Student: The target is a DUF4286 domain-containing protein from Chitinophagia: MIIYNVTIKIDNSIHDAWLQWMKEEHMPELMQTGLFAEYKLCRLLEQDDSEGPTYAAQYFCLSLEEYNEYISKHAPLLREKGLQKFGDKFIAFRTVMQVVS

The starting binder is a nanobody: QVQLQESGGGLVQAGGSLRLSCTTSGRTSDIHEVSWFRQAPGEEREFVGAIDLNDGDRYYADSVKGRFTISRDNAKNTFYLQMNSLKTEDTAVYYCAALTVVISGGILNFRRYWGQGTQVTVSS

The two are predicted to dock like this:
């Protein structure tokens, strides 16, 4: 089991709009690729939220092959949509993890 | 901890080309993404394009796709924005930015560092 984890810092001014967009448009679009088995959207606790909250969007793949297909074929366009819509008001950092227990 | 310096701005005729440079220094190994933004007078800052340093993927705003290209130097401390088929609407101050991720006190911190900007003016 592979987890594609996107950690996102969201400016307070776009928080509600970004959260709605994530739930209604972006995460469903990722799932429509057929490459992820499930997803979770989590808010990080115990952070400095004075400028905005931090979230983790986690997408679960069965294999590295499916993850690599997502990255090569789909990720560029999907990343562009977020940057186009929200500009410098959000920051994203991506890691890939393997479930070990 | 990261410094950025843009160069290469100037005055150019519509339809012309210009290449901007962004030189990075400091803790450049912490950089995960280099991006370009622009801001015209009275407008909000607008995303132009970015390069992901982990996989080398490049992405662009719709307004510049097909006309602008991001590349990096072999030295890996300098990034370029090649701007072709310039329009008067491309007139703006162009900024490069670097995204870093730093662990401080056990907390994951995201930082975006900005250059000072370079003016691009496209005349008709």

Where do they meet?

Tutor: The structures and outcomes here are all computed, with none measured by experiment. Numbering is sequential along each chain. The binder's CDR2 and nearby framework lie against a target helix bearing Arg79, Glu80, Leu83 and Gln84. CDR1 and CDR3 cover target strand residues Thr7, Ile91 and Phe93, while other framework residues meet the target loop at Gly87 and Asp88.

Student: The first step is Tyr59Arg. In CDR2, Tyr59 rests on target Arg79, Glu80 and Leu83. Is predicted binding better or worse than at the start?

Tutor: Worse, so Tyr59 stays. No reliable pose emerges to explain it, though a positive charge beside target Arg79 may be unwelcome.

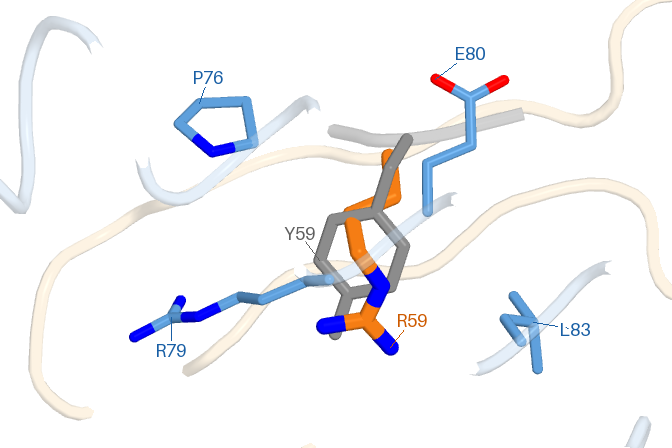
Tyr59Arg, with the old side chain gray, the new one orange, and target Pro76, Arg79, Glu80 and Leu83 blue. Dashes in these pictures mark polar contacts in a single prediction; only those that persist from model to model count as bonds in the text.

Student: Assume Asp52Leu + Val101Leu + Ile107Leu. CDR2's Asp52 forms a salt bridge with target Arg79. In CDR3, Val101 touches target Phe93, and Ile107 grazes target Glu46 and Gln47. Is binding predicted to drop?

Tutor: No, it's predicted to stay level, and the set is left behind. The leucines lie against target Arg79, Phe93 and Gln47, respectively. Nonpolar contact may offset the lost salt bridge.

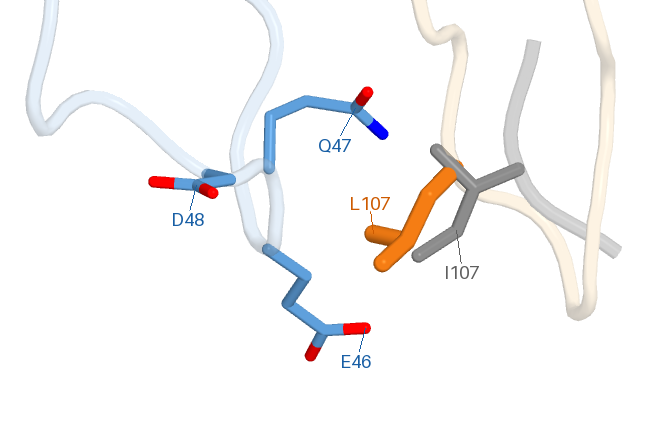
Ile107Leu beside target Glu46, Gln47 and Asp48.

Student: CDR2's Asp55 also pairs with target Arg79. Is Asp55Gly a predicted help, a hindrance, or neither?

Tutor: Neither, really, so Asp55 remains. Glycine makes no lasting contact, which suggests that this salt bridge is dispensable.

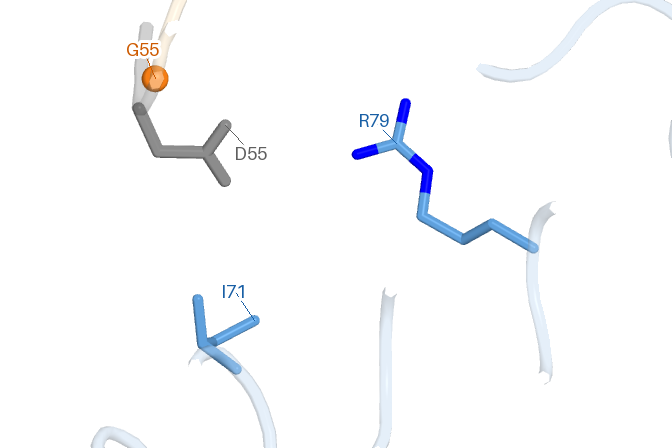
Asp55Gly near target Ile71 and Arg79.

Student: CDR3's Arg112 only brushes target Asp88, Phe90 and Ile91. Is Arg112Tyr expected to make the binder stick better?

Tutor: No, predicted binding stays roughly where it was, and so does the design. Tyrosine leans on target Asp88 and Ile91. Binder Glu33 and Asp52 gain salt bridges to target Arg94, and binder Asp55 meets target Ile71, all without evident benefit.

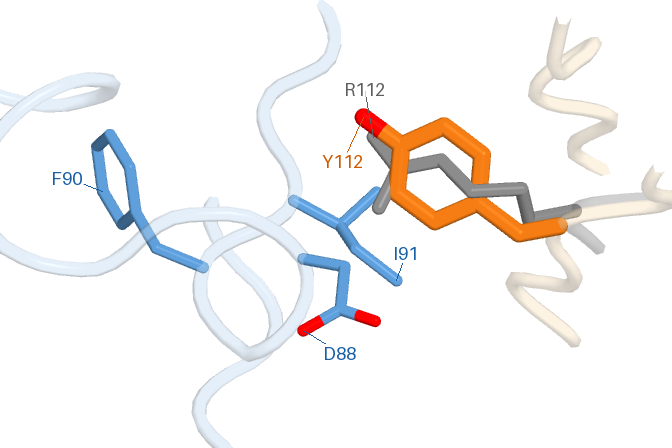
Arg112Tyr with target Asp88, Phe90 and Ile91.

Student: CDR2's Asp57 just reaches target Ile71. Does Asp57Tyr leave modelled binding intact?

Tutor: Yes, essentially untouched. The ring spreads over target Ile71, Ser72 and Pro76, but covering that patch apparently adds little. It isn't kept.

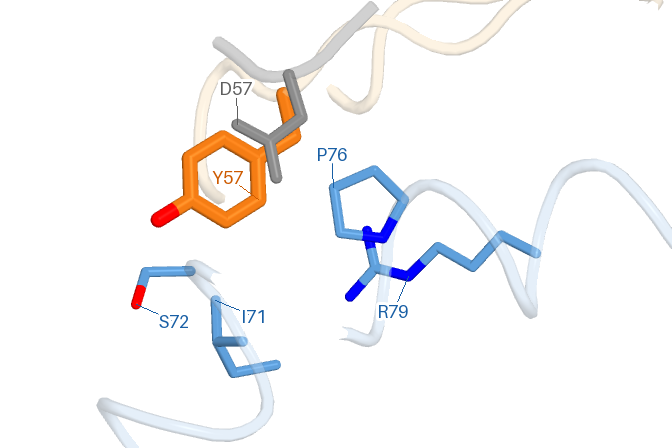
Asp57Tyr beside target Ile71, Ser72, Pro76 and Arg79.

Student: Take Glu33Thr + Asp57Ser + Val102Arg. Asp57 skims target Ile71, while CDR1's Glu33 and CDR3's Val102 have no stable partner. Does this improve predicted binding?

Tutor: No, it's roughly neutral and isn't adopted. Ser57 hydrogen-bonds to target Arg79, while Thr33 and Arg102 stay unengaged. Binder Asp52 pairs with target Arg94, and binder Asp55 touches target Ile71. Polar contacts may only just repay the cost of shedding water.

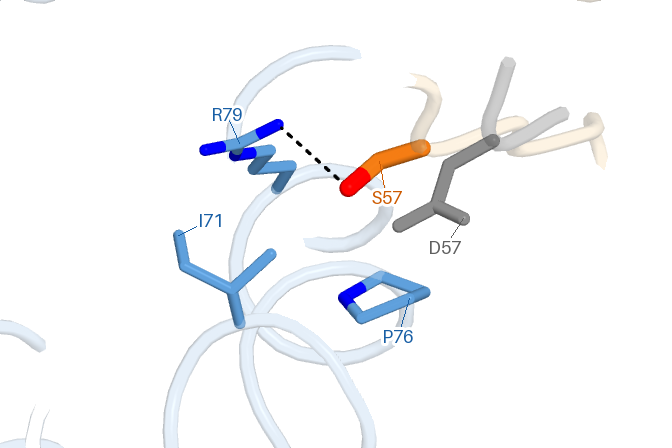
Asp57Ser near target Ile71, Pro76 and Arg79.

Student: Tyr59Val replaces the ring lying on target Arg79, Glu80 and Leu83. Tell me whether computed binding is better or worse.

Tutor: Neither; it looks about equal, and the start remains the best design so far. Valine keeps target Arg79 and Glu80 but loses Leu83. A small neutral residue seems tolerable where arginine is not.

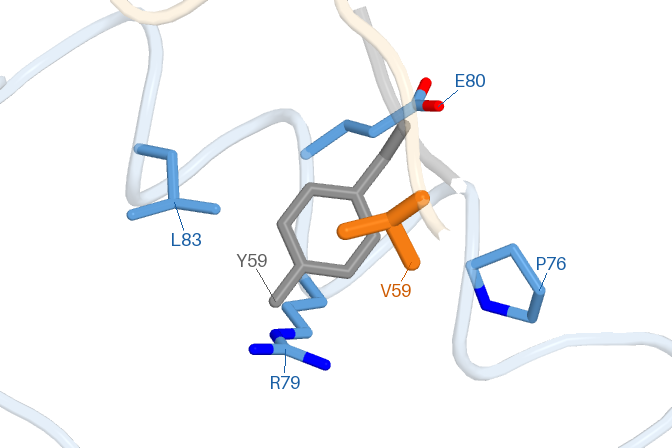
Tyr59Val with target Pro76, Arg79, Glu80 and Leu83.

Student: CDR3's Phe110 sits on target Thr7, Ile91 and Phe93. Assuming Phe110Leu, is binding predicted to drop?

Tutor: No, it's predicted to rise, making this the best design so far. Leucine retains target Ile91 and Phe93 and touches Lys9 instead of Thr7. Its smaller, branched shape may fit this hydrophobic patch more comfortably than a flat ring.

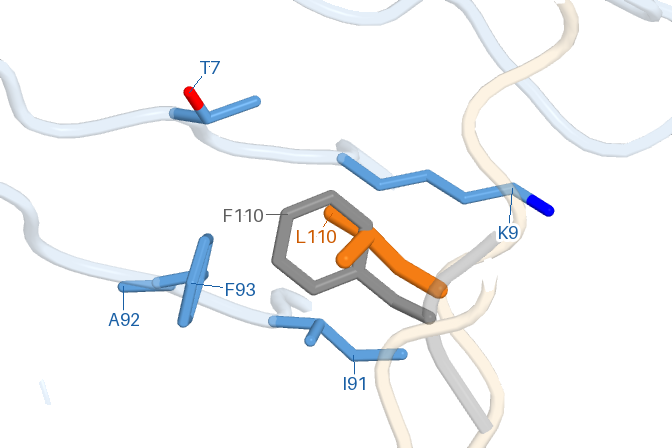
Phe110Leu among target Thr7, Lys9, Ile91, Ala92 and Phe93.

Student: CDR1's His32 contacts target Phe93. What's your verdict on adding His32Phe: help, hindrance, or neither?

Tutor: A large predicted help, and it carries forward with Leu110. Phe32 covers target Ala92 as well as Phe93, and a wholly nonpolar ring probably suits them better than polar histidine. Binder Leu110 also gains a backbone hydrogen bond to target Lys9, and binder Arg112 settles against target Asp88.

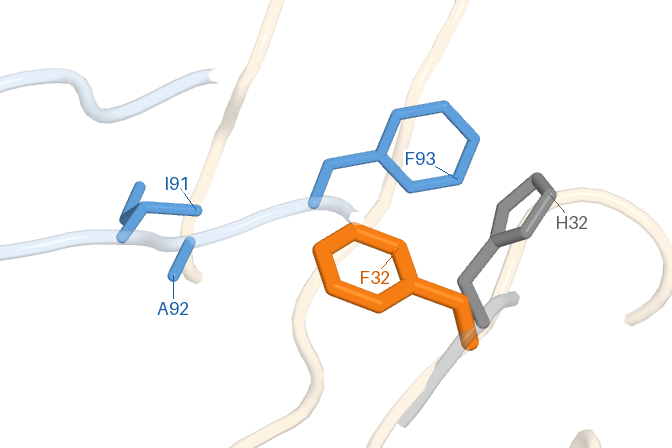
His32Phe beside target Ile91, Ala92 and Phe93.

Student: Consider Tyr59His + Ile107Thr + Arg112Ile. Tyr59 now spans target Pro76, Arg79, Glu80 and Leu83, hydrogen-bonding to Arg79. Ile107 grazes target Glu46 and Gln47. Arg112 touches target Asp88 and hydrogen-bonds to Phe90's backbone. Should the binder stick better?

Tutor: No, predicted binding is worse, so the set is dropped. His59 loses target Leu83 and the Arg79 bond, Thr107 remains peripheral, and Ile112 contacts only target Ile91. Binder Tyr60 loses its backbone bond to target Glu80. The missing hydrogen bonds may outweigh new packing by binder Phe32 and Leu110, but no single mutation can be blamed.

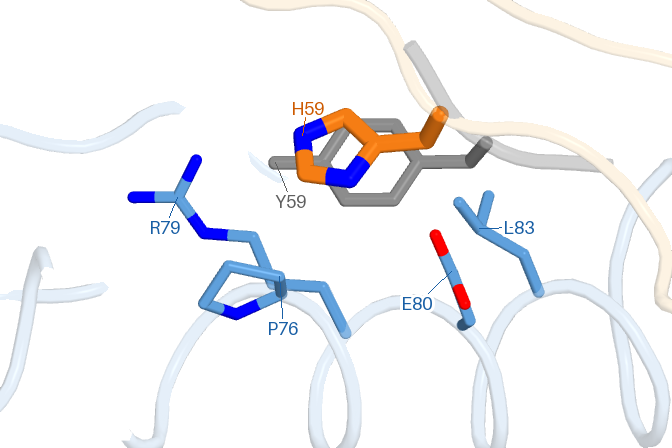
Tyr59His with target Pro76, Arg79, Glu80 and Leu83.

Student: Binder Phe32 lies on target Ala92 and Phe93. Does Phe32Ile leave binding intact?

Tutor: No, it greatly impairs predicted binding, so Phe32 stays. Isoleucine reaches only target Phe93. Binder Leu108, Leu110 and Arg112 also lose interactions with target Thr7, Lys9 and Asp88, respectively. Hydrophobicity alone seems insufficient; the ring may help seat CDR3.

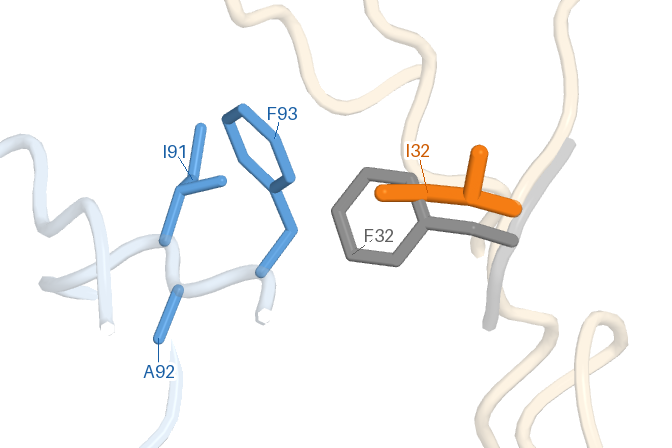
Phe32Ile near target Ile91, Ala92 and Phe93.

Student: The next step is Leu99Ala + Val102Leu + Leu108Ile, all in CDR3. Leu99 touches target Ile91, and Val102 has no regular partner. Leu108 meets target Thr7, and its backbone hydrogen-bonds to target Gln47. Does predicted binding improve?

Tutor: Yes, and all three join the best design so far. Ala99 scarcely reaches target Ile91, Leu102 stays unengaged, and Ile108 keeps both interactions. Binder Phe32 gains target Ile91, binder Leu110 gains target Thr7, and binder Gly106 forms a backbone bond to target Gln47, although binder Arg112 stops packing against target Asp88. The loops may settle more snugly, but the credit belongs to the set.

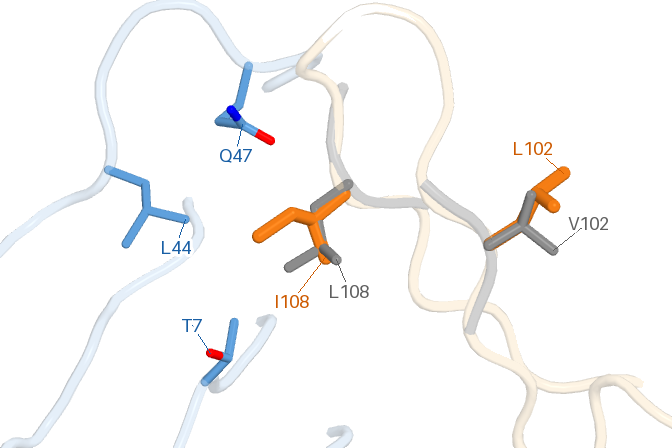
Leu108Ile + Val102Leu with target Thr7, Leu44 and Gln47.

Student: CDR3's Arg111 lightly brushes target Ile91. Does Arg111Asn leave modelled binding better or worse?

Tutor: Neither; it looks about equal, so Arg111 stays. Asparagine only skims target Lys9 and Ile91, as might be expected at the rim of an interface.

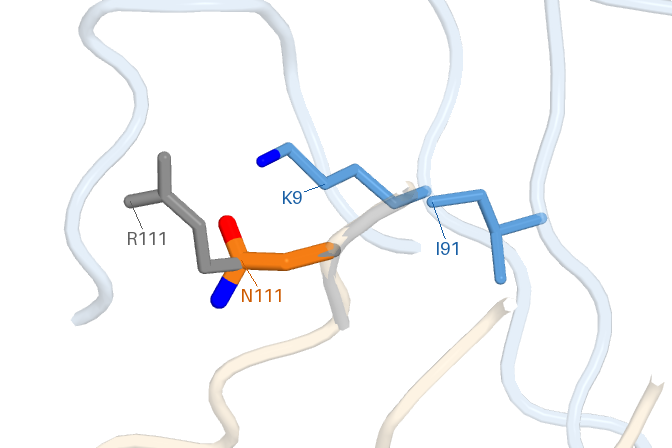
Arg111Asn beside target Lys9 and Ile91.

Student: Assume Phe32Tyr + Tyr59Met + Ile107Trp. Phe32 now covers target Ile91, Ala92 and Phe93, Tyr59 spans the target helix, and Ile107 rests on target Gln47. Is binding predicted to drop?

Tutor: Yes, it's predicted to drop, and none is kept. Tyr32 hydrogen-bonds to target Ala92's backbone but leaves Ile91. Met59 loses target Pro76 and the Arg79 hydrogen bond, while Trp107 shifts to target Asp48. Any of these could contribute.

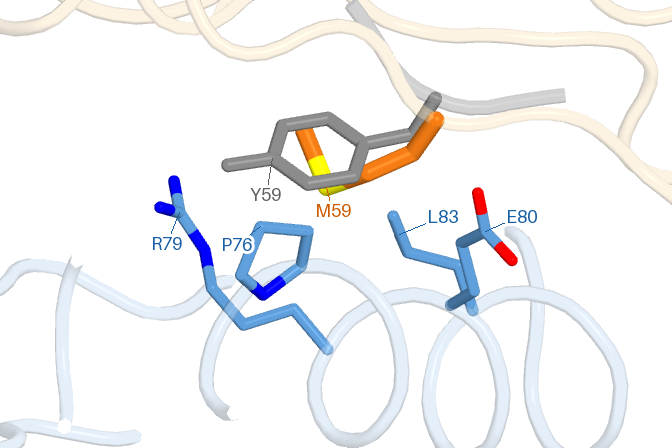
Tyr59Met near target Pro76, Arg79, Glu80 and Leu83.

Student: Phe32Val replaces the ring over target Ile91, Ala92 and Phe93. Help, hindrance, or neither?

Tutor: A predicted hindrance, so it is set aside. Valine hardly reaches target Ala92 and Phe93. Binder Ile108 and Leu110 both lose target Thr7, and Leu110 also loses target Phe93. Valine is probably too short, and the effect again seems to spread into CDR3.

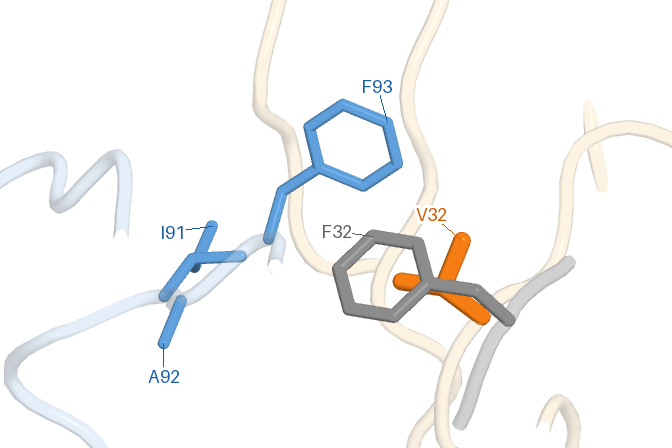
Phe32Val with target Ile91, Ala92 and Phe93.

Student: CDR3's Gly106 hydrogen-bonds through its backbone to target Gln47. Is Gly106Ser expected to make the binder stick better?

Tutor: No, predicted binding stays about level, and glycine remains. Serine makes the same bond, which needs no side chain.

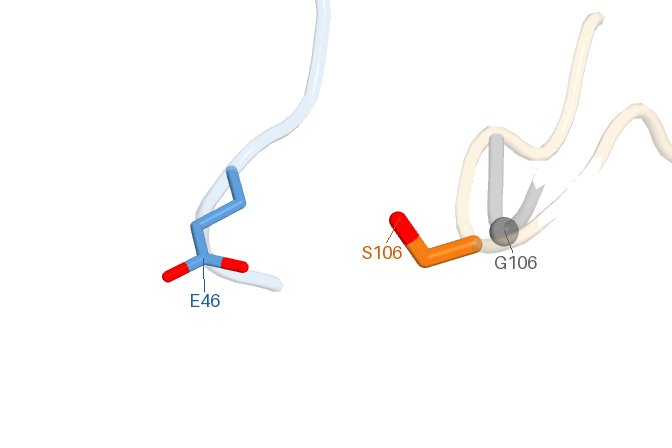
Gly106Ser beside target Glu46.

Student: Take Phe32Met + Asp52Glu + Tyr59Trp. Phe32 covers target Ile91 through Phe93, Asp52 now only grazes target Arg79, and Tyr59 spans the target helix. Does this leave binding intact?

Tutor: No, it impairs computed binding and isn't retained. Met32 touches only target Phe93, Glu52 has no stable contact, and Trp59 loses target Glu80 and the Arg79 hydrogen bond. Bonds from binder Asp62 to target Gln84 and binder Arg112 to target Asp88 also vanish. Poorer fit on both strand and helix may be responsible.

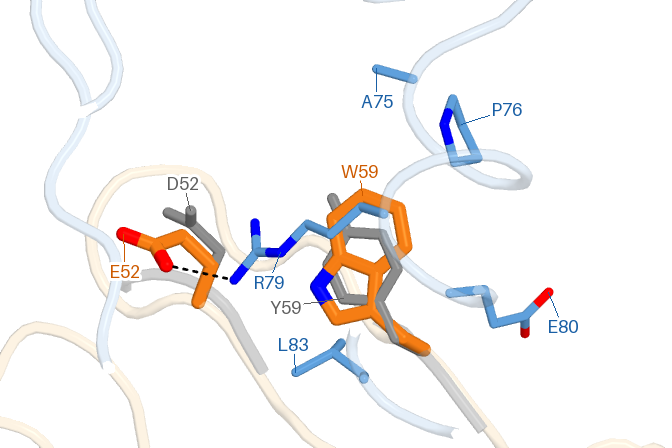
Tyr59Trp + Asp52Glu with target Ala75, Pro76, Arg79, Glu80 and Leu83.

Student: Consider Phe32Tyr + Tyr59Asn + Arg112Asn. Phe32 and Tyr59 sit as before, while Arg112 touches target Ile91 and hydrogen-bonds to the backbones of target Asp88 and Phe90. Does this improve binding?

Tutor: No, predicted binding is far worse, and the set is dropped. Tyr32 again trades target Ile91 for a bond to Ala92, Asn59 merely brushes target Pro76, and Asn112 keeps only target Ile91. Binder Tyr60 and Asp62 lose their backbone bonds to the helix. Binder Arg111 pairs with target Glu51 but approaches the like charge of target Lys9. Several losses probably add up.

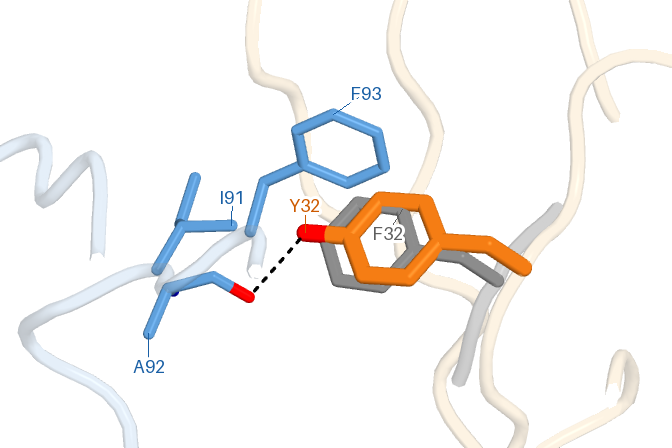
Phe32Tyr beside target Ile91, Ala92 and Phe93.

Student: Which design ranks best overall?

Tutor: His32Phe + Leu99Ala + Val102Leu + Leu108Ile + Phe110Leu, which has a confidently modelled interface and is predicted to bind far better than the start: QVQLQESGGGLVQAGGSLRLSCTTSGRTSDIFEVSWFRQAPGEEREFVGAIDLNDGDRYYADSVKGRFTISRDNAKNTFYLQMNSLKTEDTAVYYCAAATVLISGGIINLRRYWGQGTQVTVSS

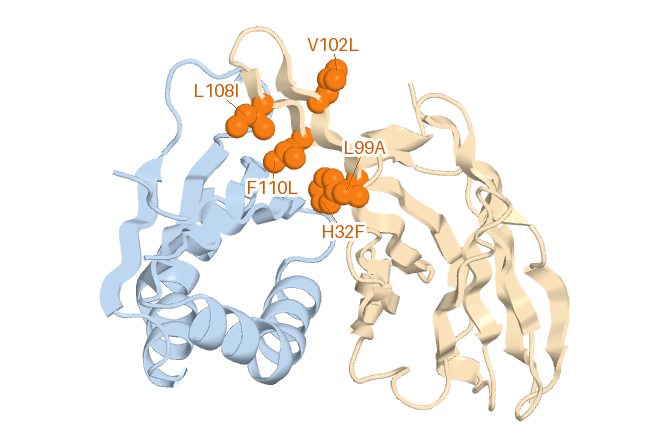
The final complex, with the target pale blue, the binder pale orange, and side chains that differ from the start as orange spheres.

Student: So what does this target want from a binder?

Tutor: The predictions favor well-fitted nonpolar side chains over target Ile91, Ala92 and Phe93: above all phenylalanine at binder position 32, with leucine at 110. Binder Ala99, Leu102 and Ile108 are favored as a group, with CDR3's backbone bonding to target Gln47.

Against the target helix, binder position 59 accepts tyrosine or valine. Binder Arg112 bonds to the target backbone, though tyrosine does about as well in the starting design. The unmutated framework adds salt bridges from Arg45 to target Asp88 and Lys65 to target Glu80, plus aromatic packing from its Phe37, Phe47 and Trp114.

The predictions argue against histidine, isoleucine or valine at binder position 32 and arginine at 59. Other replacements there appear only in losing combinations, so their individual effects are uncertain. Extra contacts around binder position 57 bring no clear gain, so the fit over the target's hydrophobic strand comes first.